Biochemist: The target is the single-strand binding protein from Actinomycetes, with this sequence: MTIPTQMSLTGFIATAPQLTFGQNGVARLHTRVGVDQYRQETDGGWTKLDPTFHDLVMFHTRAERAYGRFQVGDQIIASGYVHEFERTRNGASEMREQFVAKRMGHDPDRTKYEIHRRQPDHTPEPPGPGATPPTLHAV

The starting nanobody, numbered sequentially along its chain, is: QLQLVESGGGLVQAGGSMRLSCAASGSVGGYPAGWHRQAPGKQRELVAAIIDGSAYYDDSVKGRFTISRDNTKNTVYLQMNSLKVEDTAVYYCARAADEASGEFDYWGQGTQVTVSS

Co-folded model of the target and the binder:
């Protein structure tokens, strides 16, 4: 059995996130992220290179939540996938890409932050005489 | 071909200020633009960039340097305050070829900044 995985992107928020809504009301968050680059040297060390900058998008409710939670300079880890698409510019086709983040969080290795921890769920109440069990809903 | 020409470098005492200018032969608005520097014996490094109207700064210059742009003059500026000896380098202006580019494609010839103690 294979461990289910997604691609990850580690970097920083380089532009103020922008929130827009499509005709169907689907929220879309867009930002540019800076990704630090490194070169492995023949002696086993690492040299830091200039960052490169890439489009990152999020969709739906998570985009709306992220809009209020990230700002320029934030160090982040995002999980998702690269979306490639073709764009015509000045009569020529070019391939573009964007990272579609399914999850995004602040990187604790690069940012000190505090966590407001959720309270434990209530202990389920025992069924009383005549109590109806919870109903599961299909999605 | 876009041409970029830096000016405003020179000698300054530590703690001093200096403003670099980068005159472009074409538009700078709407494109990522930035300043890099290279100290003797070191790799060139990105110092500051304007991308989609937001400014990025390397940690070593945050709070001291300010990048700005005047689209009517096709000019990018780097205001450098509280200069340190470690800021001594050749400073290069750069612009991306494409609004969405993640890299810089056009480069100036550089201007020397020397910070003395």
């Amino acid at each position: 059995m294979t461990i289910p995985t997604q691609m990850s992107l580690t970097g920083f928020i380089a532009t103020a996130p922008q929130l827009t809504f499509g005709q169907n009301g689907v929220a879309r968050l867009h930002t540019r992220v800076g990704v630090d680059q490194y070169r492995q040297e023949t002696d086993g060390g690492w040299t830091k290179l200039d960052p490169t900058f890439h489009d990152l998008v999020m969709f739906h409710t998570r985009a709306e939540r992220a809009y209020g939670r990230f700002q320029v300079g934030d160090q982040i880890i995002a999980s998702g996938y690269v979306h490639e698409f073709e764009r015509t510019r000045n009569g020529a086709s070019e391939m573009r890409e964007q990272f579609v983040a399914k999850r995004m969080g602040h990187d604790p290795d690069r940012t000190k932050y505090e966590i407001h921890r959720r309270q434990p769920d209530h202990t389920p109440e025992p069924p009383g005489p005549g109590a109806t069990p919870p109903t599961l809903h299909a999605v | 071909q876009l041409q970029l020409v830096e000016s405003g470098g020179g000698l300054v005492q530590a703690g001093g200020s200096m403003r670099l200018s980068c005159a472009a032969s074409g538009s700078v608005g709407g494109y990522p633009a930035g300043w890099h520097r290279q100290a003797p014996g070191k790799q060139r490094e990105l110092v500051a960039a304007i991308i989609d109207g937001s400014a990025y700064y390397d940690d070593s210059v945050k709070g001291r340097f300010t990048i700005s742009r005047d689209n009517t003059k096709n000019t990018v500026y780097l205001q450098m305050n509280s200069l340190k000896v470690e800021d001594t380098a050749v400073y290069y202006c750069a612009r991306a070829a494409d609004e969405a580019s993640g890299e810089f494609d056009y480069w100036g010839q550089g201007t020397q900044v020397t910070v003395s103690s």

Structural biologist: All the structures and binding effects we discuss are computed predictions, with no measurements behind them.

Biochemist: The first trial is P32Q/E103Y, in the nanobody's CDR1 and CDR3. How does it compare with the start?

Structural biologist: The predicted effect is negative. Originally, binder P32 has no stable contact with the target, while E103 rests against target T52. The variant cannot be placed reliably on the target, so its contacts are unknown, and neither mutation can be blamed alone. The start remains the current lead.

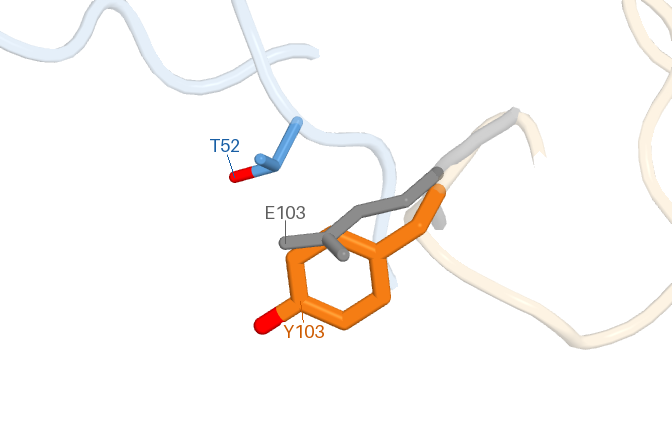
E103Y is shown near target T52, with the old side chain in gray, the new one in orange and the target in blue. Only one of the repeated predictions is pictured each time, with dashes for its possible hydrogen bonds; the discussion ignores those that don't recur across predictions.

Biochemist: What does S101D do in CDR3?

Structural biologist: It has a negative predicted effect. Binder S101 hydrogen-bonds through its backbone to target R32, and with aspartate there is no dependable binding pose. An acid near an arginine may look attractive, but a backbone bond depends on loop shape, which the new side chain may disturb.

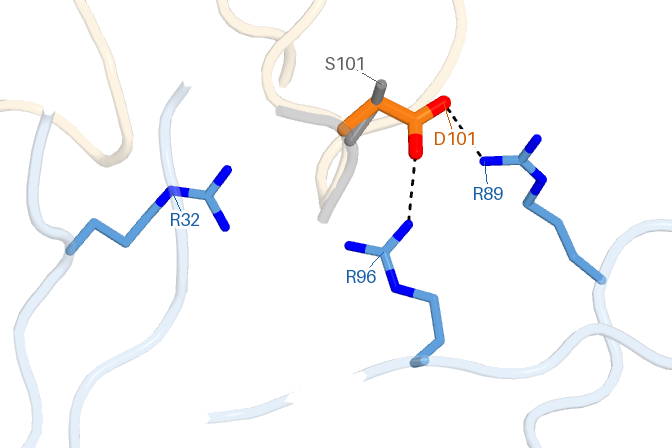
S101D is shown with target R32, R89 and R96.

Biochemist: And I51Y, in CDR2?

Structural biologist: That is predicted to be negative. Binder I51 nestles against target T15, R32 and F53, whereas the tyrosine variant has no clear docking position. Isoleucine suits the nonpolar parts of those side chains, and a long aromatic group may not fit among them.

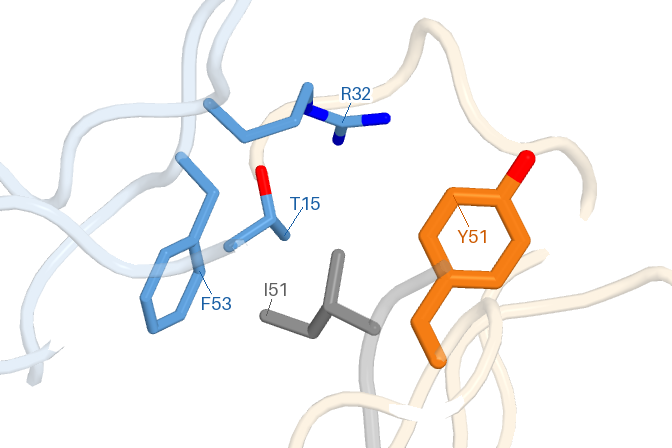
I51Y is overlaid on the earlier design's pose, beside target T15, R32 and F53.

Biochemist: How about S54I, in the same loop?

Structural biologist: Here too the prediction is negative. Binder S54 lies against target T15 and hydrogen-bonds to the backbone of target A16. Isoleucine removes the hydroxyl and adds branched bulk. Either could matter, but the variant's placement is too uncertain to tell.

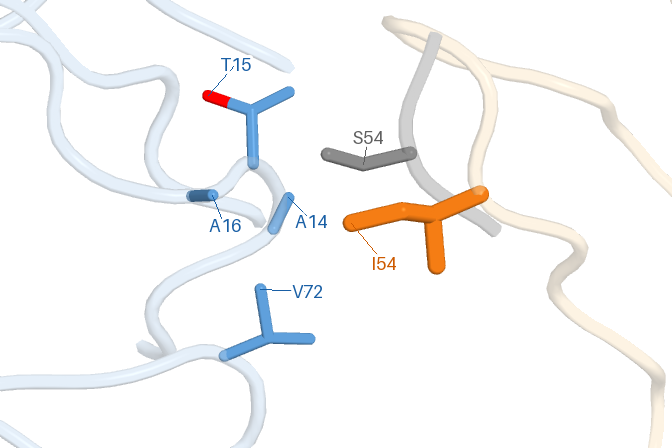
S54I appears with target A14, T15, A16 and V72.

Biochemist: What happens with I51T?

Structural biologist: The effect comes out negative in the prediction, with no trustworthy pose. Threonine is branched like isoleucine, but smaller and more polar, offering less nonpolar surface to target T15, R32 and F53. Taken with the tyrosine result, this suggests that both size and hydrophobicity count here.

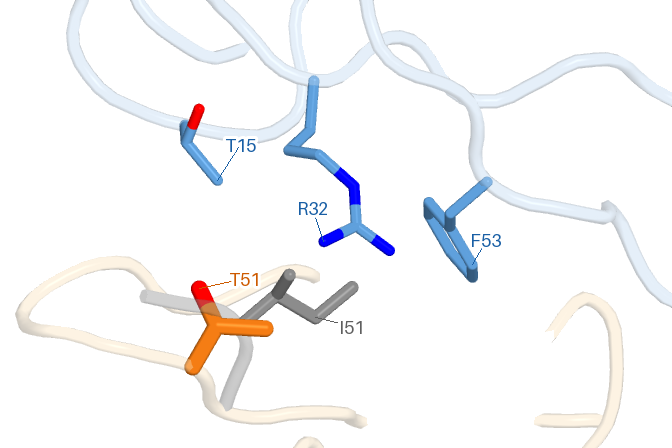
I51T is laid onto the earlier design's pose, with target T15, R32 and F53.

Biochemist: The next trial pairs two CDR3 mutations, A100Y/G102S. What is the result?

Structural biologist: The predicted effect is about neutral, so the pair is not kept. Binder Y100 does what alanine did, bonding through its backbone to target R32 and leaning on target R96. Binder S102 retains the backbone-to-backbone hydrogen bond with target F53 and adds packing there. Elsewhere, binder D58 gains a salt bridge to target K48, while target R32 loses its packing with binder I51 and its salt bridge with binder D52. The gains and losses may cancel.

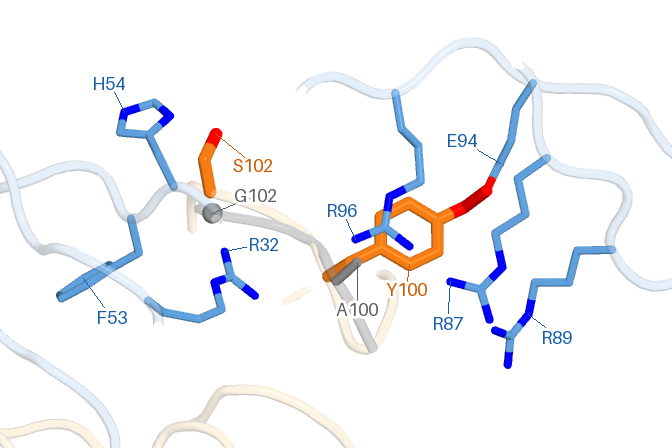
A100Y/G102S is shown among target R32, F53, H54, R87, R89, E94 and R96.

Biochemist: Back in CDR2, how does D52T fare?

Structural biologist: Its predicted effect is negative. In the current lead, binder D52 forms a salt bridge with target R32. Threonine has no charge to offer the arginine, which may contribute, although there is no reliable model of the new complex.

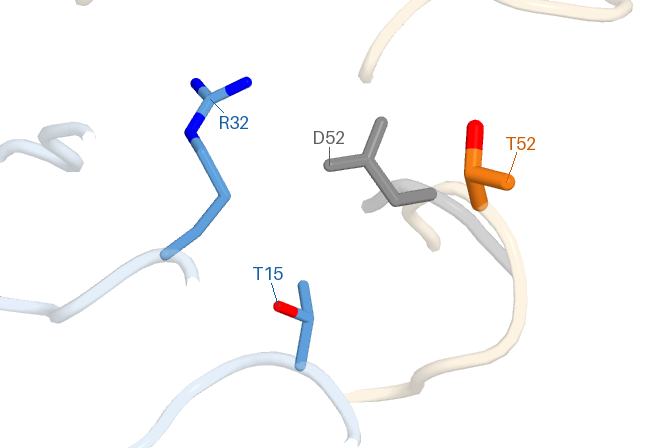
D52T is superimposed on the earlier design's pose, near target T15 and R32.

Biochemist: And D52G?

Structural biologist: Also negative in the prediction, and the binding mode is unresolved. Glycine removes the side chain that paired with target R32, and it may also make the loop more flexible.

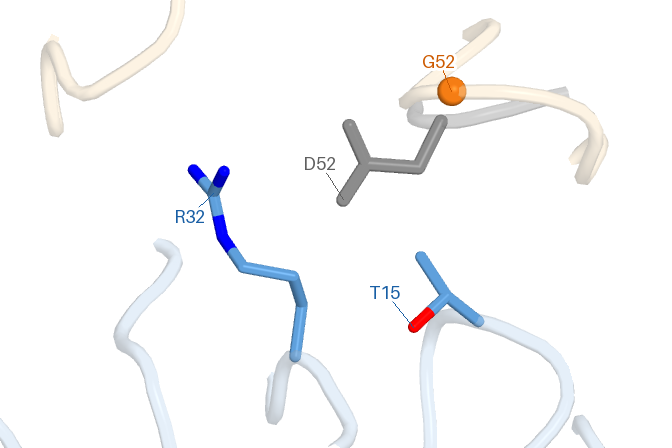
D52G is placed on the earlier design's pose, with target T15 and R32.

Biochemist: What about Y31D, in CDR1?

Structural biologist: A negative effect is predicted. Binder Y31 has no persistent target contact, and the aspartate variant cannot be positioned with confidence, so the contacts do not explain this result.

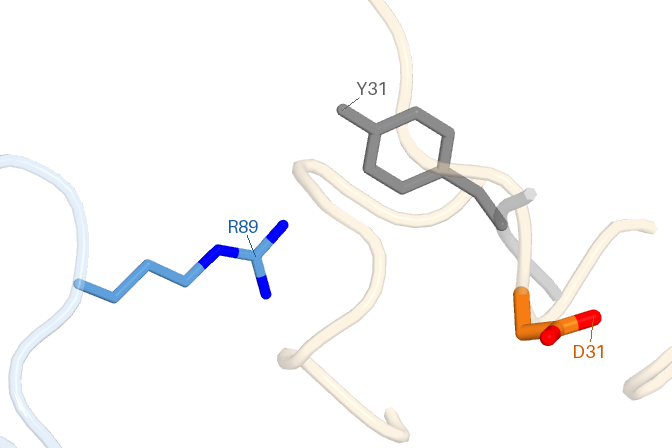
Y31D is overlaid on the earlier design's pose, with target R89.

Biochemist: How does D52W turn out?

Structural biologist: Its computed effect is negative, with no settled pose. A large neutral ring replaces the acid that faced target R32. Since tiny, medium and large replacements all do worse, aspartate's charge or shape seems preferred. The salt bridge may not be the whole reason, because A100Y/G102S loses it without an overall cost.

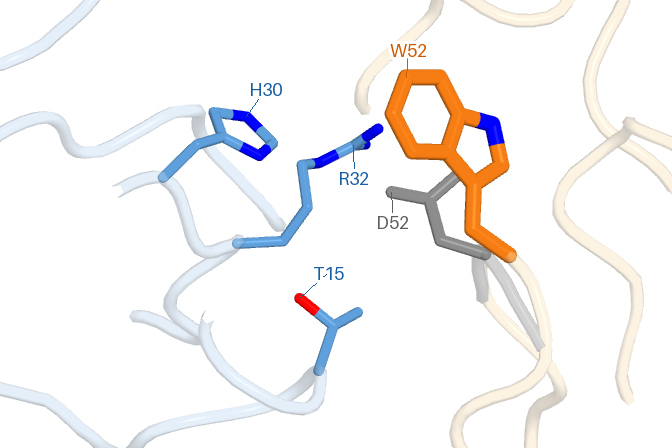
D52W is laid onto the earlier design's pose, beside target T15, H30 and R32.

Biochemist: And A55T, further along CDR2?

Structural biologist: The prediction is negative. Binder A55 only grazes target V72, and the threonine variant yields no convincing complex. So slight a contact offers no clear explanation, and the start is still the current lead.

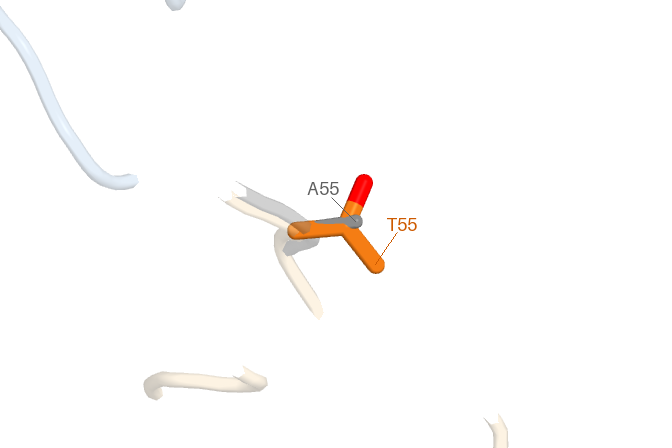
A55T is shown with no target residue close enough to draw.

Biochemist: What does G102N do in CDR3?

Structural biologist: The predicted effect is strongly positive, and this becomes the current lead. Like glycine, binder N102 pairs backbone to backbone with target F53, which lies in a strand. Its side chain adds another hydrogen bond to that residue's backbone and packs against target H54.

The surrounding interface shifts too. Binder Y56 meets target G73, binder F104 meets target F53, and the backbone of binder A100 bonds to target R96. In the framework, binder H36 and L46 lose their hydrogen bonds to target D50, and L46 leaves target F53. My inference is that replacing flexible glycine helps seat CDR3 along the strand.

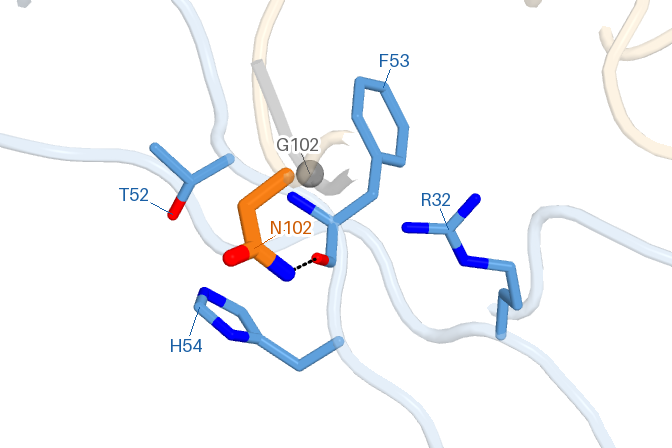
G102N is shown with target R32, T52, F53 and H54.

Biochemist: With N102 carried forward, what comes of A55W?

Structural biologist: It is essentially neutral in the prediction and is not retained. Despite its size, tryptophan only brushes target V72, as alanine does. Binder L46 regains contact with target F53, without an evident benefit.

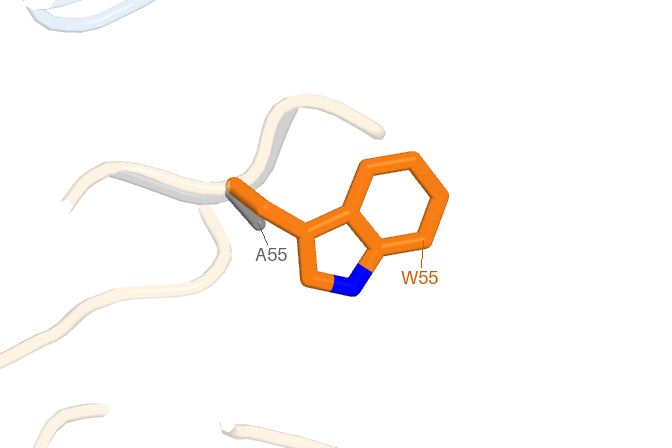
A55W is shown without target residues, as none is near enough.

Biochemist: And S54T, in CDR2?

Structural biologist: That has a large negative predicted effect. Binder S54 fits against target T15 and bonds to the backbone of target A16, but the threonine variant has no credible pose. Threonine keeps the hydroxyl, so that group alone is not enough. Both threonine and isoleucine branch at the beta carbon, which suggests little tolerance for bulk near this backbone.

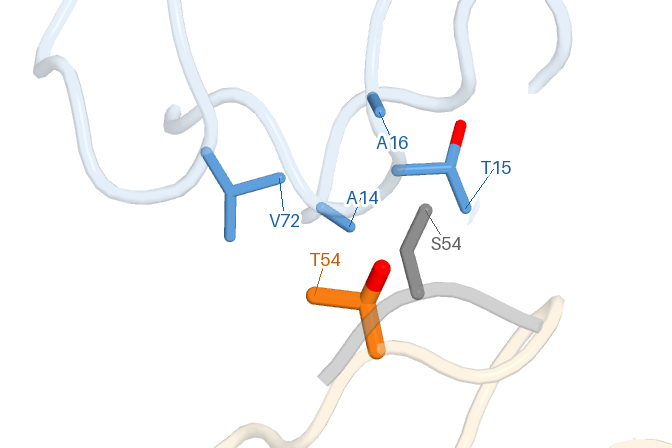
S54T appears beside target A14, T15, A16 and V72.

Biochemist: How does the CDR3 pair A100D/E103R compare?

Structural biologist: The predicted effect is positive, and both mutations enter the current lead. Binder D100 keeps alanine's backbone bonds to target R32 and R96, packs against R96, and adds salt bridges to target R87, R89 and R96. Against that, it sits near the like charge of target E94, and binder E99 loses its backbone bond to target R32.

Binder position 103 hardly reaches target T52 as either glutamate or arginine. An acid meeting an arginine cluster is chemically plausible, but the trial does not separate the two mutations.

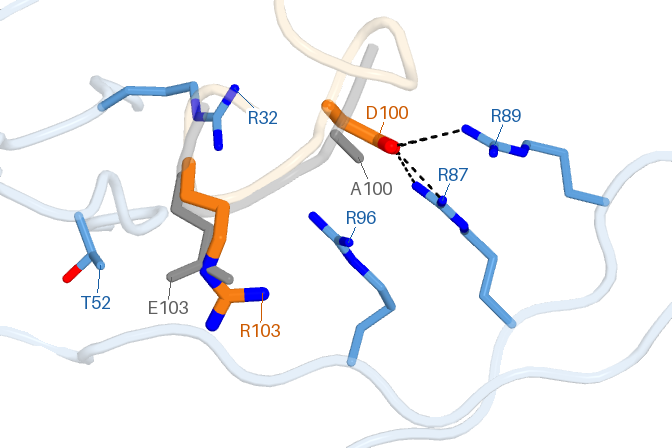
A100D/E103R is shown with target R32, T52, R87, R89 and R96.

Biochemist: What about A96M, near the beginning of CDR3?

Structural biologist: It has a positive predicted effect and is carried forward. Binder A96 makes no lasting target contact, whereas methionine reaches target F53. Its flexible, nonpolar side chain suits an aromatic ring and probably helps bury it.

Binder L46 also gains packing with target F12, while target R32 recovers its contact with binder I51 and its bond to the backbone of binder E99. Binder D100 loses its backbone bond to target R32 and its packing against target R96, but is no longer close to target E94.

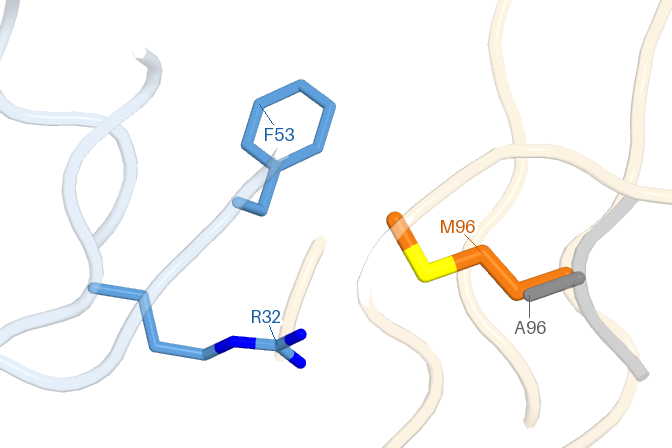
A96M is shown beside target R32 and F53.

Biochemist: On that background, what does N102S do?

Structural biologist: The prediction is roughly neutral, so asparagine stays. Serine preserves the backbone pairing with target F53 but loses the side-chain hydrogen bond. The contacts just gained by binder L46, I51 and E99 disappear, while binder D100 picks up a salt bridge to target R96, a contact that varies between models. Asparagine's extra bond therefore seems dispensable here, which cautions against crediting it with the whole G102N gain.

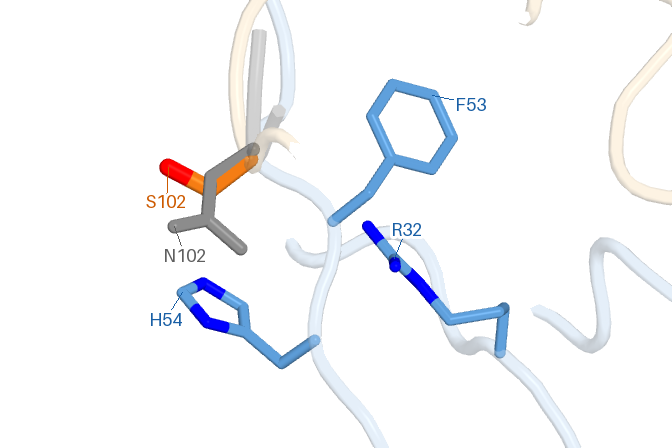
N102S is shown with target R32, F53 and H54.

Biochemist: And P32Y/A55Y, across CDR1 and CDR2?

Structural biologist: Together their predicted effect is negative. Binder P32 lightly touches target R32, while tyrosine there finds no regular partner. Binder Y55 merely skims target V72, like alanine, and binder I51 loses its packing against target R32. Both trials that replace the proline do worse, so it may support the loop's shape, but neither isolates it.

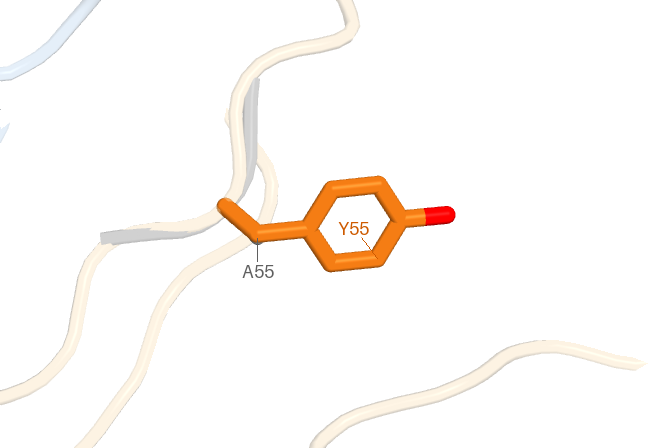
A55Y is shown with no target residue within drawing range.

Biochemist: Which design ranks best overall?

Structural biologist: The one carrying A96M/A100D/G102N/E103R. Its predicted effect relative to the start is strongly positive, and its interface is modelled with confidence. Its sequence is: QLQLVESGGGLVQAGGSMRLSCAASGSVGGYPAGWHRQAPGKQRELVAAIIDGSAYYDDSVKGRFTISRDNTKNTVYLQMNSLKVEDTAVYYCARMADEDSNRFDYWGQGTQVTVSS

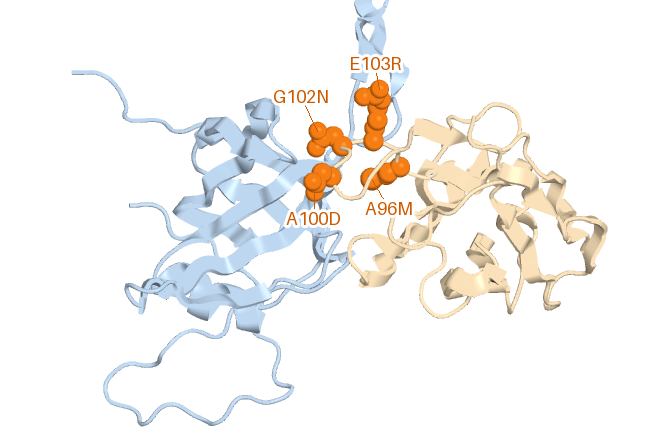
The whole final complex has the target in pale blue and the binder in pale orange, with side chains that differ from the start as orange spheres.

Biochemist: So what does this target want from a binder?

Structural biologist: The predictions favor a CDR3 held by backbone hydrogen bonds, from binder E99 and S101 to target R32, from D100 to target R96, and from N102 to target F53. Asparagine is preferred to glycine at 102, though serine does about as well in the final background. An acid at binder 100 complements target R87 and R89, with the caveat that it is only tested alongside R103.

They also favor nonpolar side chains around target F53, supplied by binder I51, M96 and F104, and around target F12, supplied by binder L46 and Y56. In CDR2, aspartate at 52 and a small, unbranched serine at 54 suit the surface at target T15. The framework contributes as well, with binder R44 forming a salt bridge to target D50 and binder W107 resting against it.

On the binder, the predictions argue against tyrosine or threonine at 51, beta branching at 54, replacing D52, threonine at 55, and aspartate at 31 or 101. More tentatively, they favor keeping P32, and they show no benefit from a large aromatic side chain at 55.